A surface crowded with arginine poses a mixed chemical problem: the charged tips invite carboxylates and hydrogen bonds, while the aliphatic stems and any nonpolar neighbours invite packing. The target here, the alanine arginine proline rich protein from Mycobacterium (possibly just one domain of it), presented that mixture at a site built largely from strands.

Target sequence: MPHPAAQCRQSARPTLRRRGGHAPPRSYTGQPSRTPEPGPGAVMSPRLRQAAVFADAALRRVLEVIDRRRPAAQLTPLLAPSLVDSVAAVGRSAAGGHRGAAVLRRMRLQAAGHRDPDSAAEVFGSYSRGNRIHAIACRVEQVDAAGATRWMVVALHIG

The starting design, a 92-residue minibinder: SKIDEYVLTVEFDDENGSTIEVEGDLIVETDDEDPDDKEIEIENLTVTYYFKDSKGKPRKIRINGIEEDDEFFEDELEIFKDKVKEIIKELN

In silico complex, binder last:
């Protein structure tokens, strides 16, 4: 059986582009160490760490519900109401064909709040099931900013 | 030595219609006396994931500031580095 990683390597398509002759030009003003701005993911704020802990727990529970190892009602405090119904439906329609547990493998997130960047995060990652690797993604939003931290999944993609 | 700069983008499609894109800056230093003696530095690594959300709307998530030894993207970075090695053999 083909491995998912080997399948990805077979489909890889490189594109090489020569950088323009002026970007980035060497500075003659004595600032040779002009580094690009560090990405936001280099230092994770306490609120984003809380979002990461929440997202990890929520996605694992979603996968357990899809596997029918967890009641869908237990997603109610974690997901927007319409998403709970959607996950439950996925679990029912997938019954009887499964060849292994859905296991969250990797997850990464970044701030995505509109006026308050740390008030929301976009999350993407992968889960394994049988011999396949599947995409998983969500958006989590802080729903109570009055000194209490509470997060909710408001958008969800299960590949 | 001679220094050339490139941007390498490597795309991966999966069977479910998602696309993963790894992009990085390549700084290639070639020995003046031996054009096959090249040193390469990789900077500004970025991973972008293209997918559709639960409502079918196209979305993308871009992660910047990735180190070459990032454990989360280990598989993607391995593929990217393999392509770097292939491309170096073609640069003269």
């Amino acid at each position: 059986m083909p491995h998912p990683a080997a399948q990805c390597r077979q489909s890889a398509r490189p594109t090489l582009r020569r950088r323009g002759g002026h970007a980035p030009p060497r500075s003659y003003t004595g600032q040779p160490s002009r580094t690009p701005e560090p990405g936001p993911g280099a230092v994770m704020s306490p609120r984003l760490r809380q979002a990461a802990v929440f997202a990890d727990a929520a996605l694992r529970r979603v996968l357990e519900v899809i596997d029918r190892r967890r009641p869908a009602a237990q997603l109610t405090p974690l997901l927007a109401p319409s998403l709970v119904d959607s996950v439950a439906a996925v679990g029912r329609s997938a019954a009887g064909g499964h060849r292994g547990a859905a296991v969250l493998r990797r997850m990464r997130l970044q701030a995505a709040g509109h006026r308050d960047p740390d008030s929301a995060a976009e999350v993407f990652g992968s889960y394994s099931r049988g011999n396949r690797i599947h995409a998983i993604a969500c958006r989590v939003e802080q729903v109570d900013a009055a000194g209490a931290t509470r997060w909710m999944v408001v958008a969800l993609h299960i590949g | 030595s001679k220094i050339d700069e490139y941007v390498l983008t490597v795309e991966f499609d999966d069977e479910n219609g998602s696309t993963i894109e790894v992009e990085g800056d390549l700084i290639v230093e070639t020995d003046d006396e031996d054009p096959d003696d090249k040193e390469i530095e990789i900077e500004n690594l970025t991973v972008t994931y293209y997918f559709k959300d639960s409502k079918g709307k196209p979305r993308k998530i871009r992660i910047n500031g990735i180190e070459e030894d990032d454990e989360f993207f280990e598989d993607e970075l391995e593929i990217f580095k393999d392509k770097v090695k292939e491309i170096i053999k073609e640069l003269n």

All structures and binding outcomes described here came from computational prediction, and none was measured.

In the starting model, the binder's first strand paired backbone to backbone with the target between R13 and R19. Its fourth and fifth strands covered a patch around target F124, a loop reached target R106 to R108, and its helix lay against target C8, R9, P14 and L16. Each round made one substitution in the incumbent, the best design up to that point.

## Round 1: V10W

With V10W in place, predicted binding was weaker than for the incumbent. Binder V10, in the first strand, had rested against target P14, and with tryptophan there the complex could no longer be modelled with confidence. An indole may simply be too bulky so close to the paired backbones. Valine stayed.

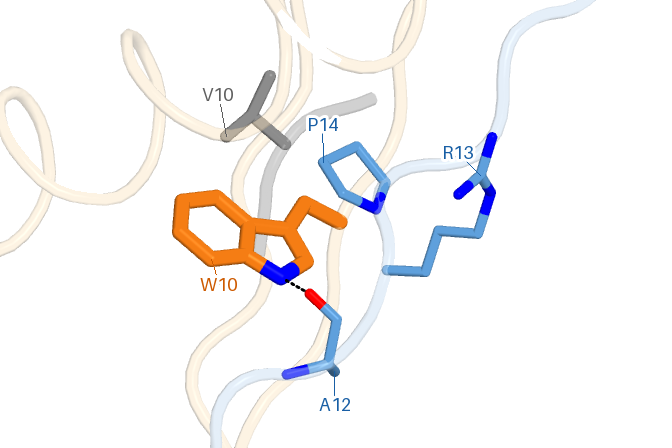
V10W beside target A12, R13 and P14, with the old side chain in gray, the new one in orange and target residues in blue. Throughout, dashed lines are the polar contacts of just the one model drawn; the text counts only contacts that most of the models share.

## Round 2: E5D

E5D probably made no difference to binding, according to the prediction. This first-strand residue kept its backbone hydrogen bond and packing with target R19 but lost the salt bridge, as might be expected of a shorter acid. Binder R62 also lost its backbone hydrogen bond to target Q110. Neither loss had an evident cost in this setting, and the incumbent stood.

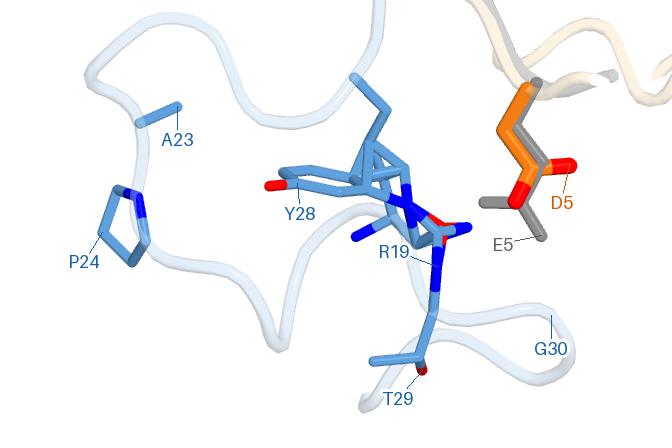
E5D with target R19, P24 and Y28.

## Round 3: V10A

When V10A was introduced into the incumbent, modelled binding weakened. The packing of valine on target P14 again gave way to an uncertain placement of the binder. Since a smaller and a much larger side chain both fared worse, I infer that the position needs enough volume to reach the proline without crowding it. Valine's preference for strands may also have helped, and it was retained.

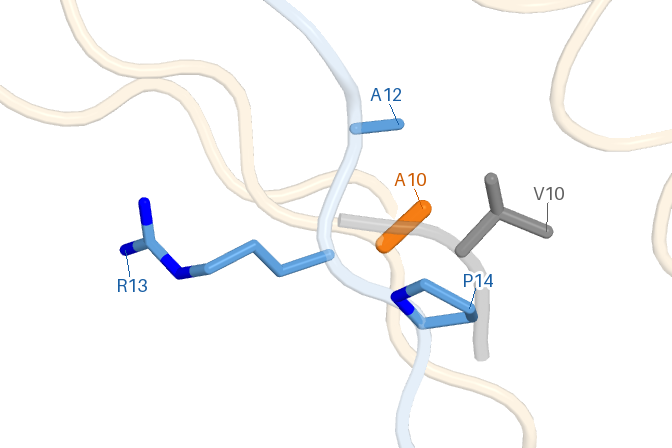
V10A next to target A12, R13 and P14.

## Round 4: D4V

Were D4V to be made, the prediction ran, recognition of the target would continue unaltered. Binder D4, early in the first strand, had both leaned on target R18 and formed a salt bridge with it. Valine preserved only the packing, while a salt bridge appeared between binder D82 and target R9. The original charge pair seemed dispensable or compensated, and the substitution was not kept.

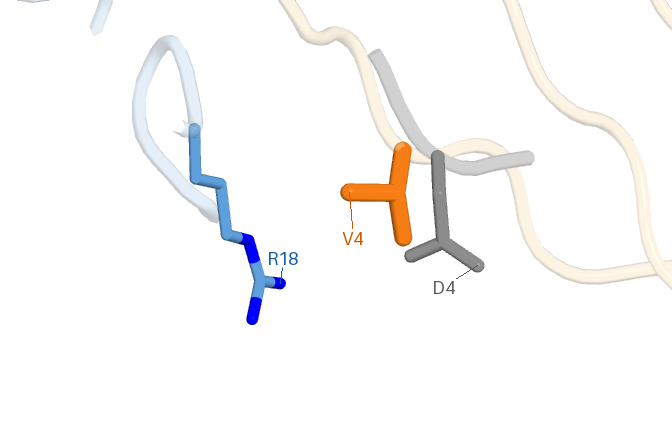
D4V alongside target R18.

## Round 5: Y6Q

With Y6Q, the modelled binder plausibly held the target as well as before. The first-strand tyrosine had spanned target L16, R17 and R18, whereas glutamine reached only L16. Elsewhere, binder F12 met target C8, binder Y49 met target A137, and binder D75 hydrogen-bonded to target H3. These gains may have offset the smaller footprint, but the incumbent did not change.

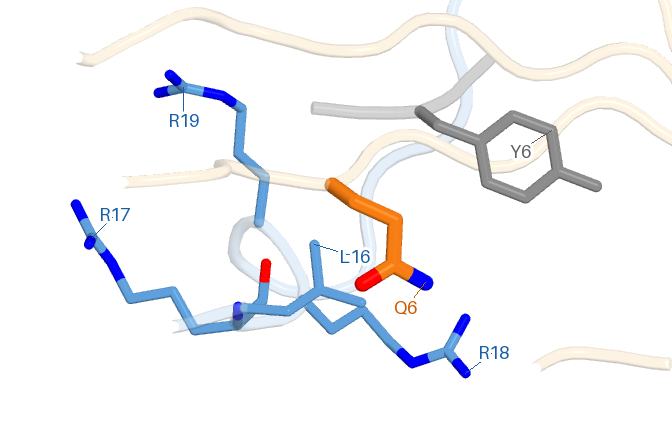
Y6Q and the target stretch from L16 to R19.

## Round 6: N16T

With N16T in place, computed binding was about the same as for the incumbent. Binder N16, in the loop after the first strand, had only grazed target H134 and G159. Threonine settled against G159, and binder V10 picked up target A12. This modest extra packing brought no apparent benefit, so asparagine remained.

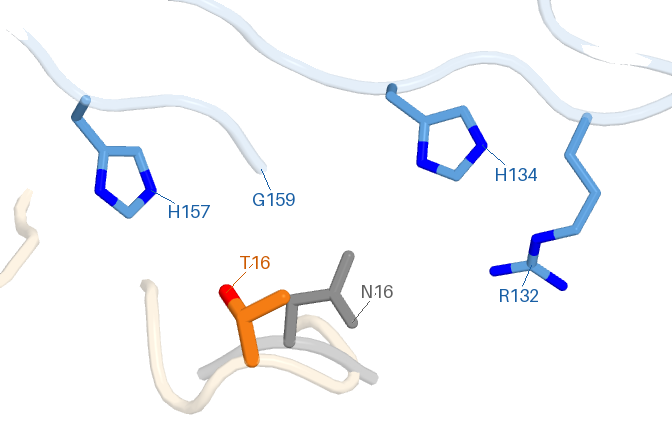
N16T near target H134, H157 and G159.

## Round 7: I79L

I79L probably left binding where it was, as modelled. In the binder helix, isoleucine had touched target C8 and R9, and leucine lay on A5 instead. Binder N16 gained a hydrogen bond to the backbone of target I158, while binder Y49 and F51 reached target A137 and A155, respectively. It looked like an even exchange of contacts, and it was not carried forward.

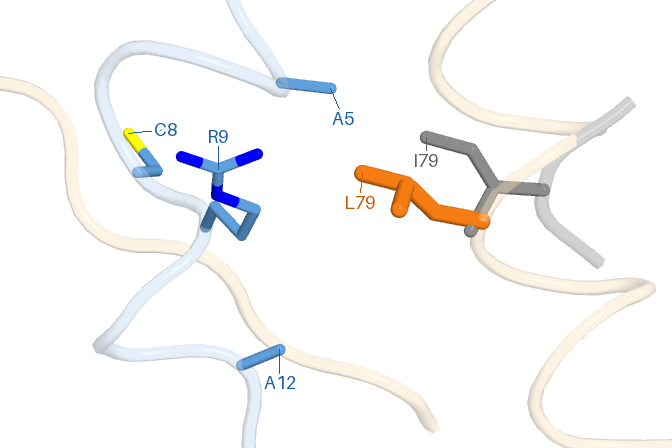
I79L facing target A5, C8, R9 and A12.

## Round 8: F72Y

When F72Y was introduced, predicted binding was left essentially unchanged. The loop phenylalanine had lain across target R106, M107 and R108, with a backbone hydrogen bond to R106. Tyrosine sat against R106, G125 and S126, and the binder shifted, trading contacts elsewhere: binder F12 gained target C8, for instance, while binder E15 lost its salt bridge to target R132. Either ring seemed acceptable, and the incumbent kept phenylalanine.

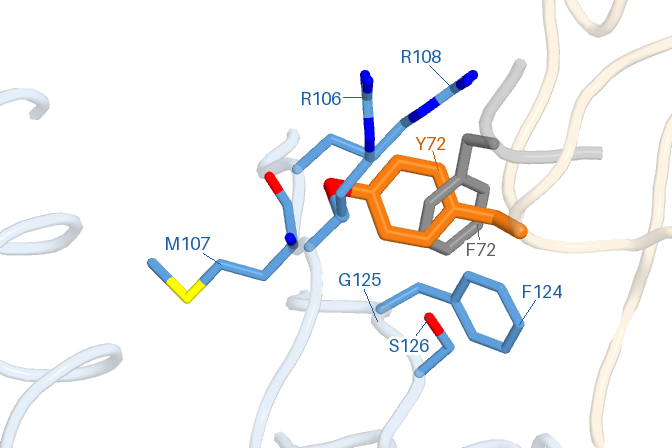
F72Y with target R106 to R108 and F124 to S126.

## Round 9: I79Y

Had I79Y been adopted, recognition would have been expected to stay much the same. Tyrosine maintained the helix contact with target R9 and exchanged C8 for A12. Taken with the leucine result, this suggested a position tolerant of quite different large side chains. The starting design remained the incumbent.

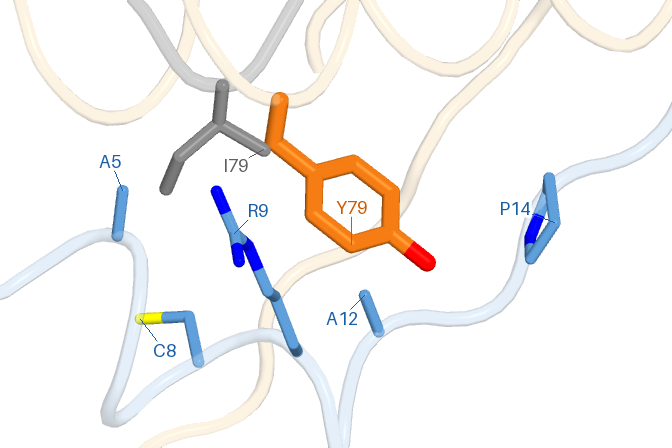
I79Y among target C8, R9, A12 and P14.

## Round 10: I63F

With I63F, the binder plausibly bound far better, going by the prediction. This fifth-strand position touched the same target residues before and after: R108, Q110 and F124. The list of partners therefore does not explain the gain, though a broad, flat ring could fit more snugly among an arginine, an amide and another aromatic. Binder D82 also formed a salt bridge with target R9, but that had appeared in round 4 without a net benefit. The I63F design became the incumbent.

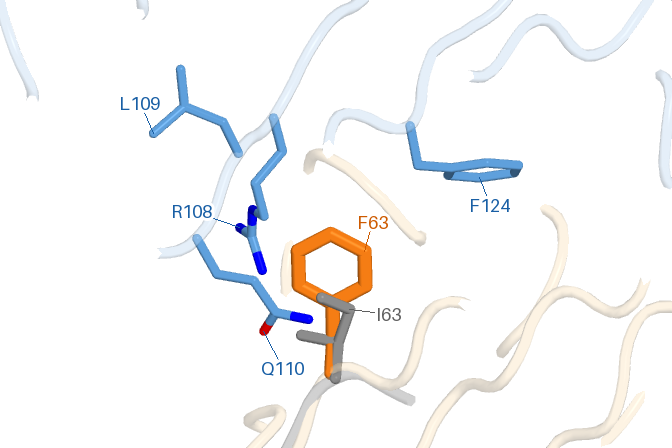
I63F against target R108, Q110 and F124.

## Round 11: Y49W

With Y49W in place, predicted binding was far weaker than for the new incumbent. Binder Y49, in the fourth strand, had pressed against target F124, and the tryptophan variant yielded no reliable arrangement of the two chains. Aromatic character alone was apparently insufficient, perhaps because the fused rings did not fit the space. Tyrosine was kept.

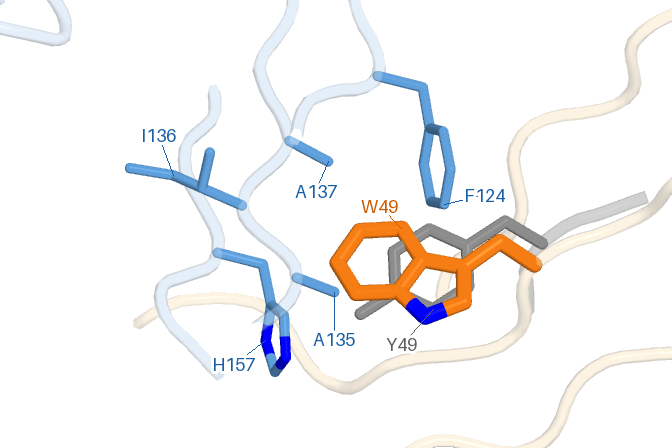
Y49W near target F124, A135, A137 and H157.

## Round 12: Y49M

Y49M probably impaired binding, and the computed loss was large. Methionine still touched target F124 and added A137. Farther off, binder D75 met target H3, and binder E78 lost its salt bridge to target R9. These changes hardly account for such a drop. With tryptophan also faring badly, my reading is that the size and rigidity of a single ring suited this position, and Y49 stayed.

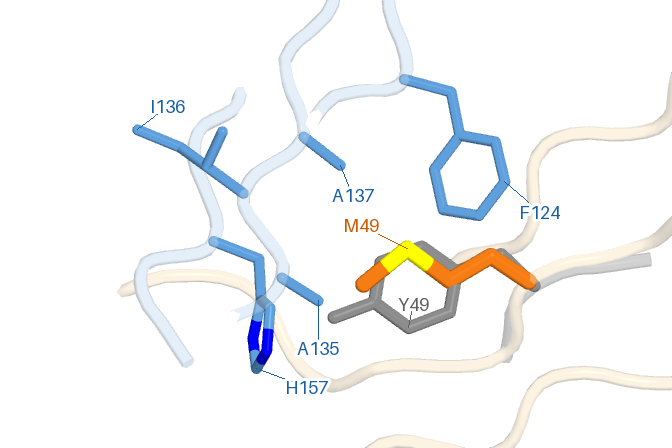
Y49M with target F124, A135 and A137.

## Round 13: E41L

When E41L was introduced into the incumbent, modelled binding was essentially unchanged. The third-strand glutamate had merely brushed target R34, and leucine made no persistent contact with the target. The position seemed too peripheral for its charge to matter, and the substitution was set aside.

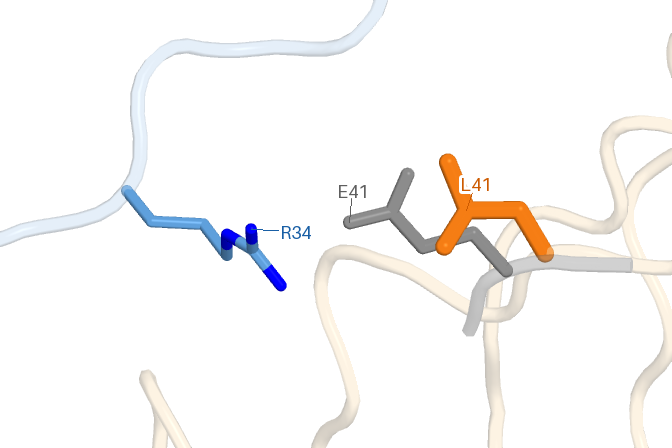
E41L and target R34.

## Round 14: I61V

Were I61V to be made, recognition was predicted to deteriorate sharply. Binder I61, in the fifth strand, had lain against target E122 and F124, and with valine the binder could not be placed confidently. Both residues are beta-branched and suit strands, so the one missing carbon probably mattered for filling the interface, although there was no dependable structure to confirm it. Isoleucine was retained.

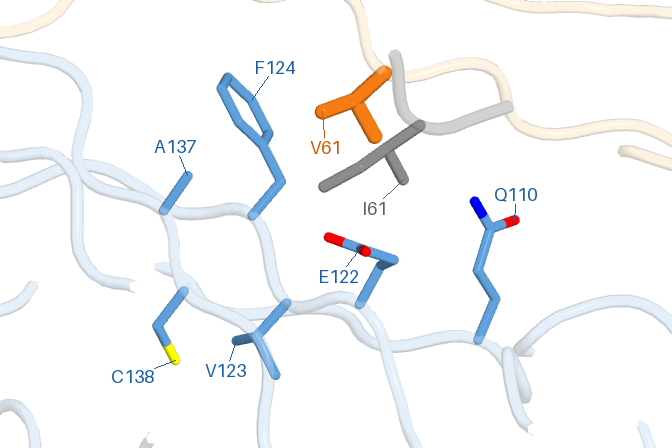
I61V beside target Q110, E122, F124 and A137.

## Round 15: F72E

With F72E, the modelled binder plausibly held the target less well. In the incumbent, this loop ring covered target R106, M107, R108 and F124. Glutamate formed a salt bridge with R108 and packed on that residue alone, and the binder shifted. Since tyrosine had been tolerated earlier, broad aromatic coverage seemed worth more here than a charge pair, even between arginines. The substitution was dropped.

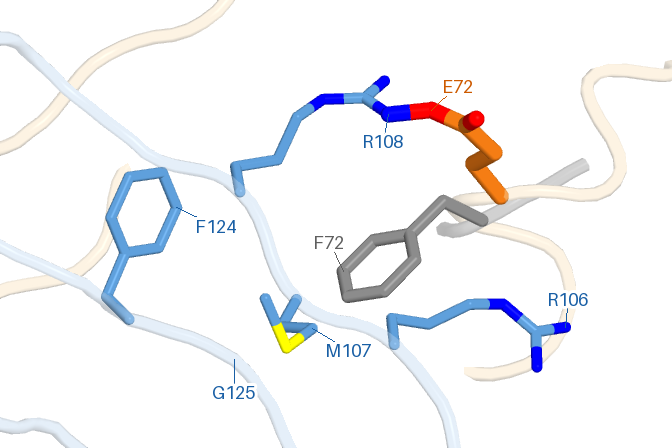
F72E near target R106, M107, R108 and F124.

## Round 16: E5D

With E5D in place, this time alongside F63, predicted binding was weaker than for the incumbent. In this background, binder E5 packed against target R19 and R26 and formed its salt bridge with R26. Aspartate kept the backbone bond and packing with R19 and hydrogen-bonded to target Y28, but lost R26. Binder Y6 also let go of target R17, while binder F12 gained target A5. The contrast with round 2 suggests that the value of glutamate's extra reach depended on the surrounding interface. E5 stayed.

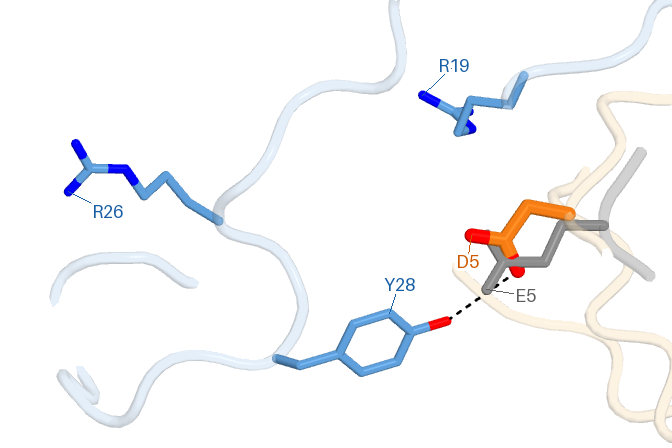
E5D with target R19, R26 and Y28.

## Round 17: G65N

G65N probably improved binding, and by a large predicted margin. The glycine, in the loop after the fifth strand, had made no lasting contact with the target. Asparagine both lay against target R34 and hydrogen-bonded to it, a natural pairing because an amide oxygen can accept a bond from a guanidinium group. Binder N16 also gained a hydrogen bond to target S126, and binder F72 reached target L109. The benefit may have combined a new anchor with better seating elsewhere. This design, still carrying I63F, became the incumbent.

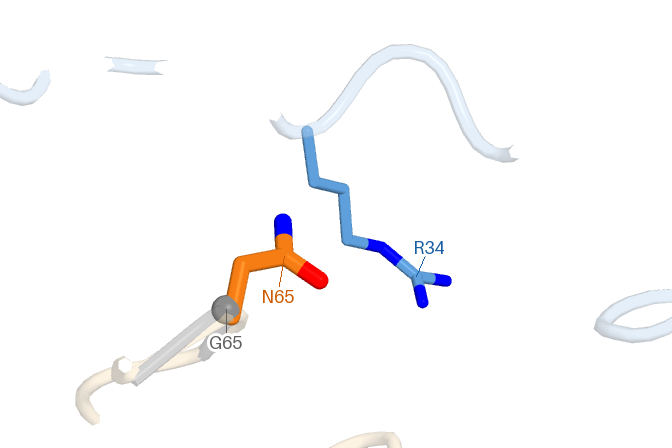
G65N beside target R34, with the old binder superimposed on the new pose.

## Round 18: I87Q

When I87Q was introduced, computed binding was greatly weakened. Binder I87, in the helix, had rested on target L16, whereas glutamine lay against P14 and the binder shifted. Binder E15 and N16 came away from target I133, and N16 lost its hydrogen bond to target S126. New contacts from binder E15 to target R132, and from binder Y49 to target A135 and H157, did not make up the difference. A polar amide was presumably a poor partner for leucine, and the substitution was rejected.

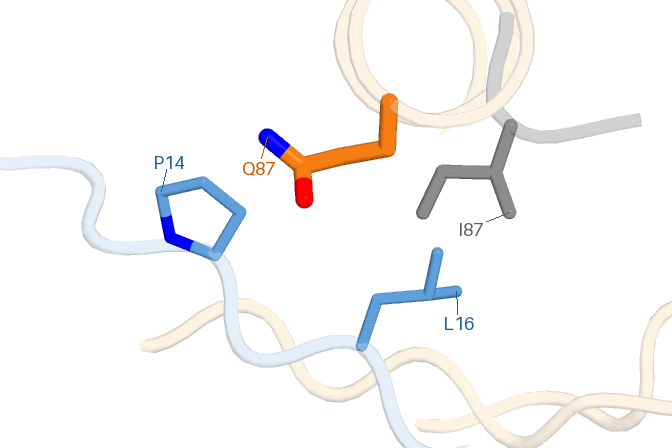
I87Q with target P14 and L16.

## The final design and what the target favors

The best design overall carried I63F and G65N. It was predicted to bind far better than the start, with a confidently modelled interface.

Final sequence: SKIDEYVLTVEFDDENGSTIEVEGDLIVETDDEDPDDKEIEIENLTVTYYFKDSKGKPRKIRFNNIEEDDEFFEDELEIFKDKVKEIIKELN

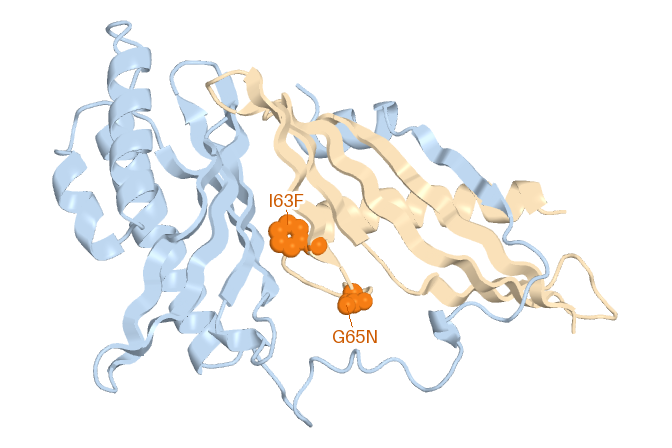
The whole final complex, with the target in pale blue, the binder in pale orange and the side chains that differ from the start as orange spheres.

For all the target's positive charge, the predictions favored a binder with closely fitted nonpolar packing. Around target F124 and A137, that meant tyrosine at binder position 49, isoleucine at 61 and phenylalanine at 63, with an aromatic ring at 72 nearby. Along the strand pairing with target R13 to R19, they favored valine at binder position 10 against target P14, backed by a hydrophobic helix residue at 87 against target L16. The one polar addition that paid off was asparagine at binder position 65, within hydrogen-bonding reach of target R34. Glutamate was the safer acid at binder position 5, while positions 4, 6, 16, 41 and 79 tolerated the substitutions tried, at least in the backgrounds tested.

The predictions argued against putting tryptophan at binder position 10 or 49, trimming the side chain at 10 or 61, replacing the ring at 49 with flexible methionine, and trading the packing at 72 or 87 for a charged or polar group, even one that offered a salt bridge.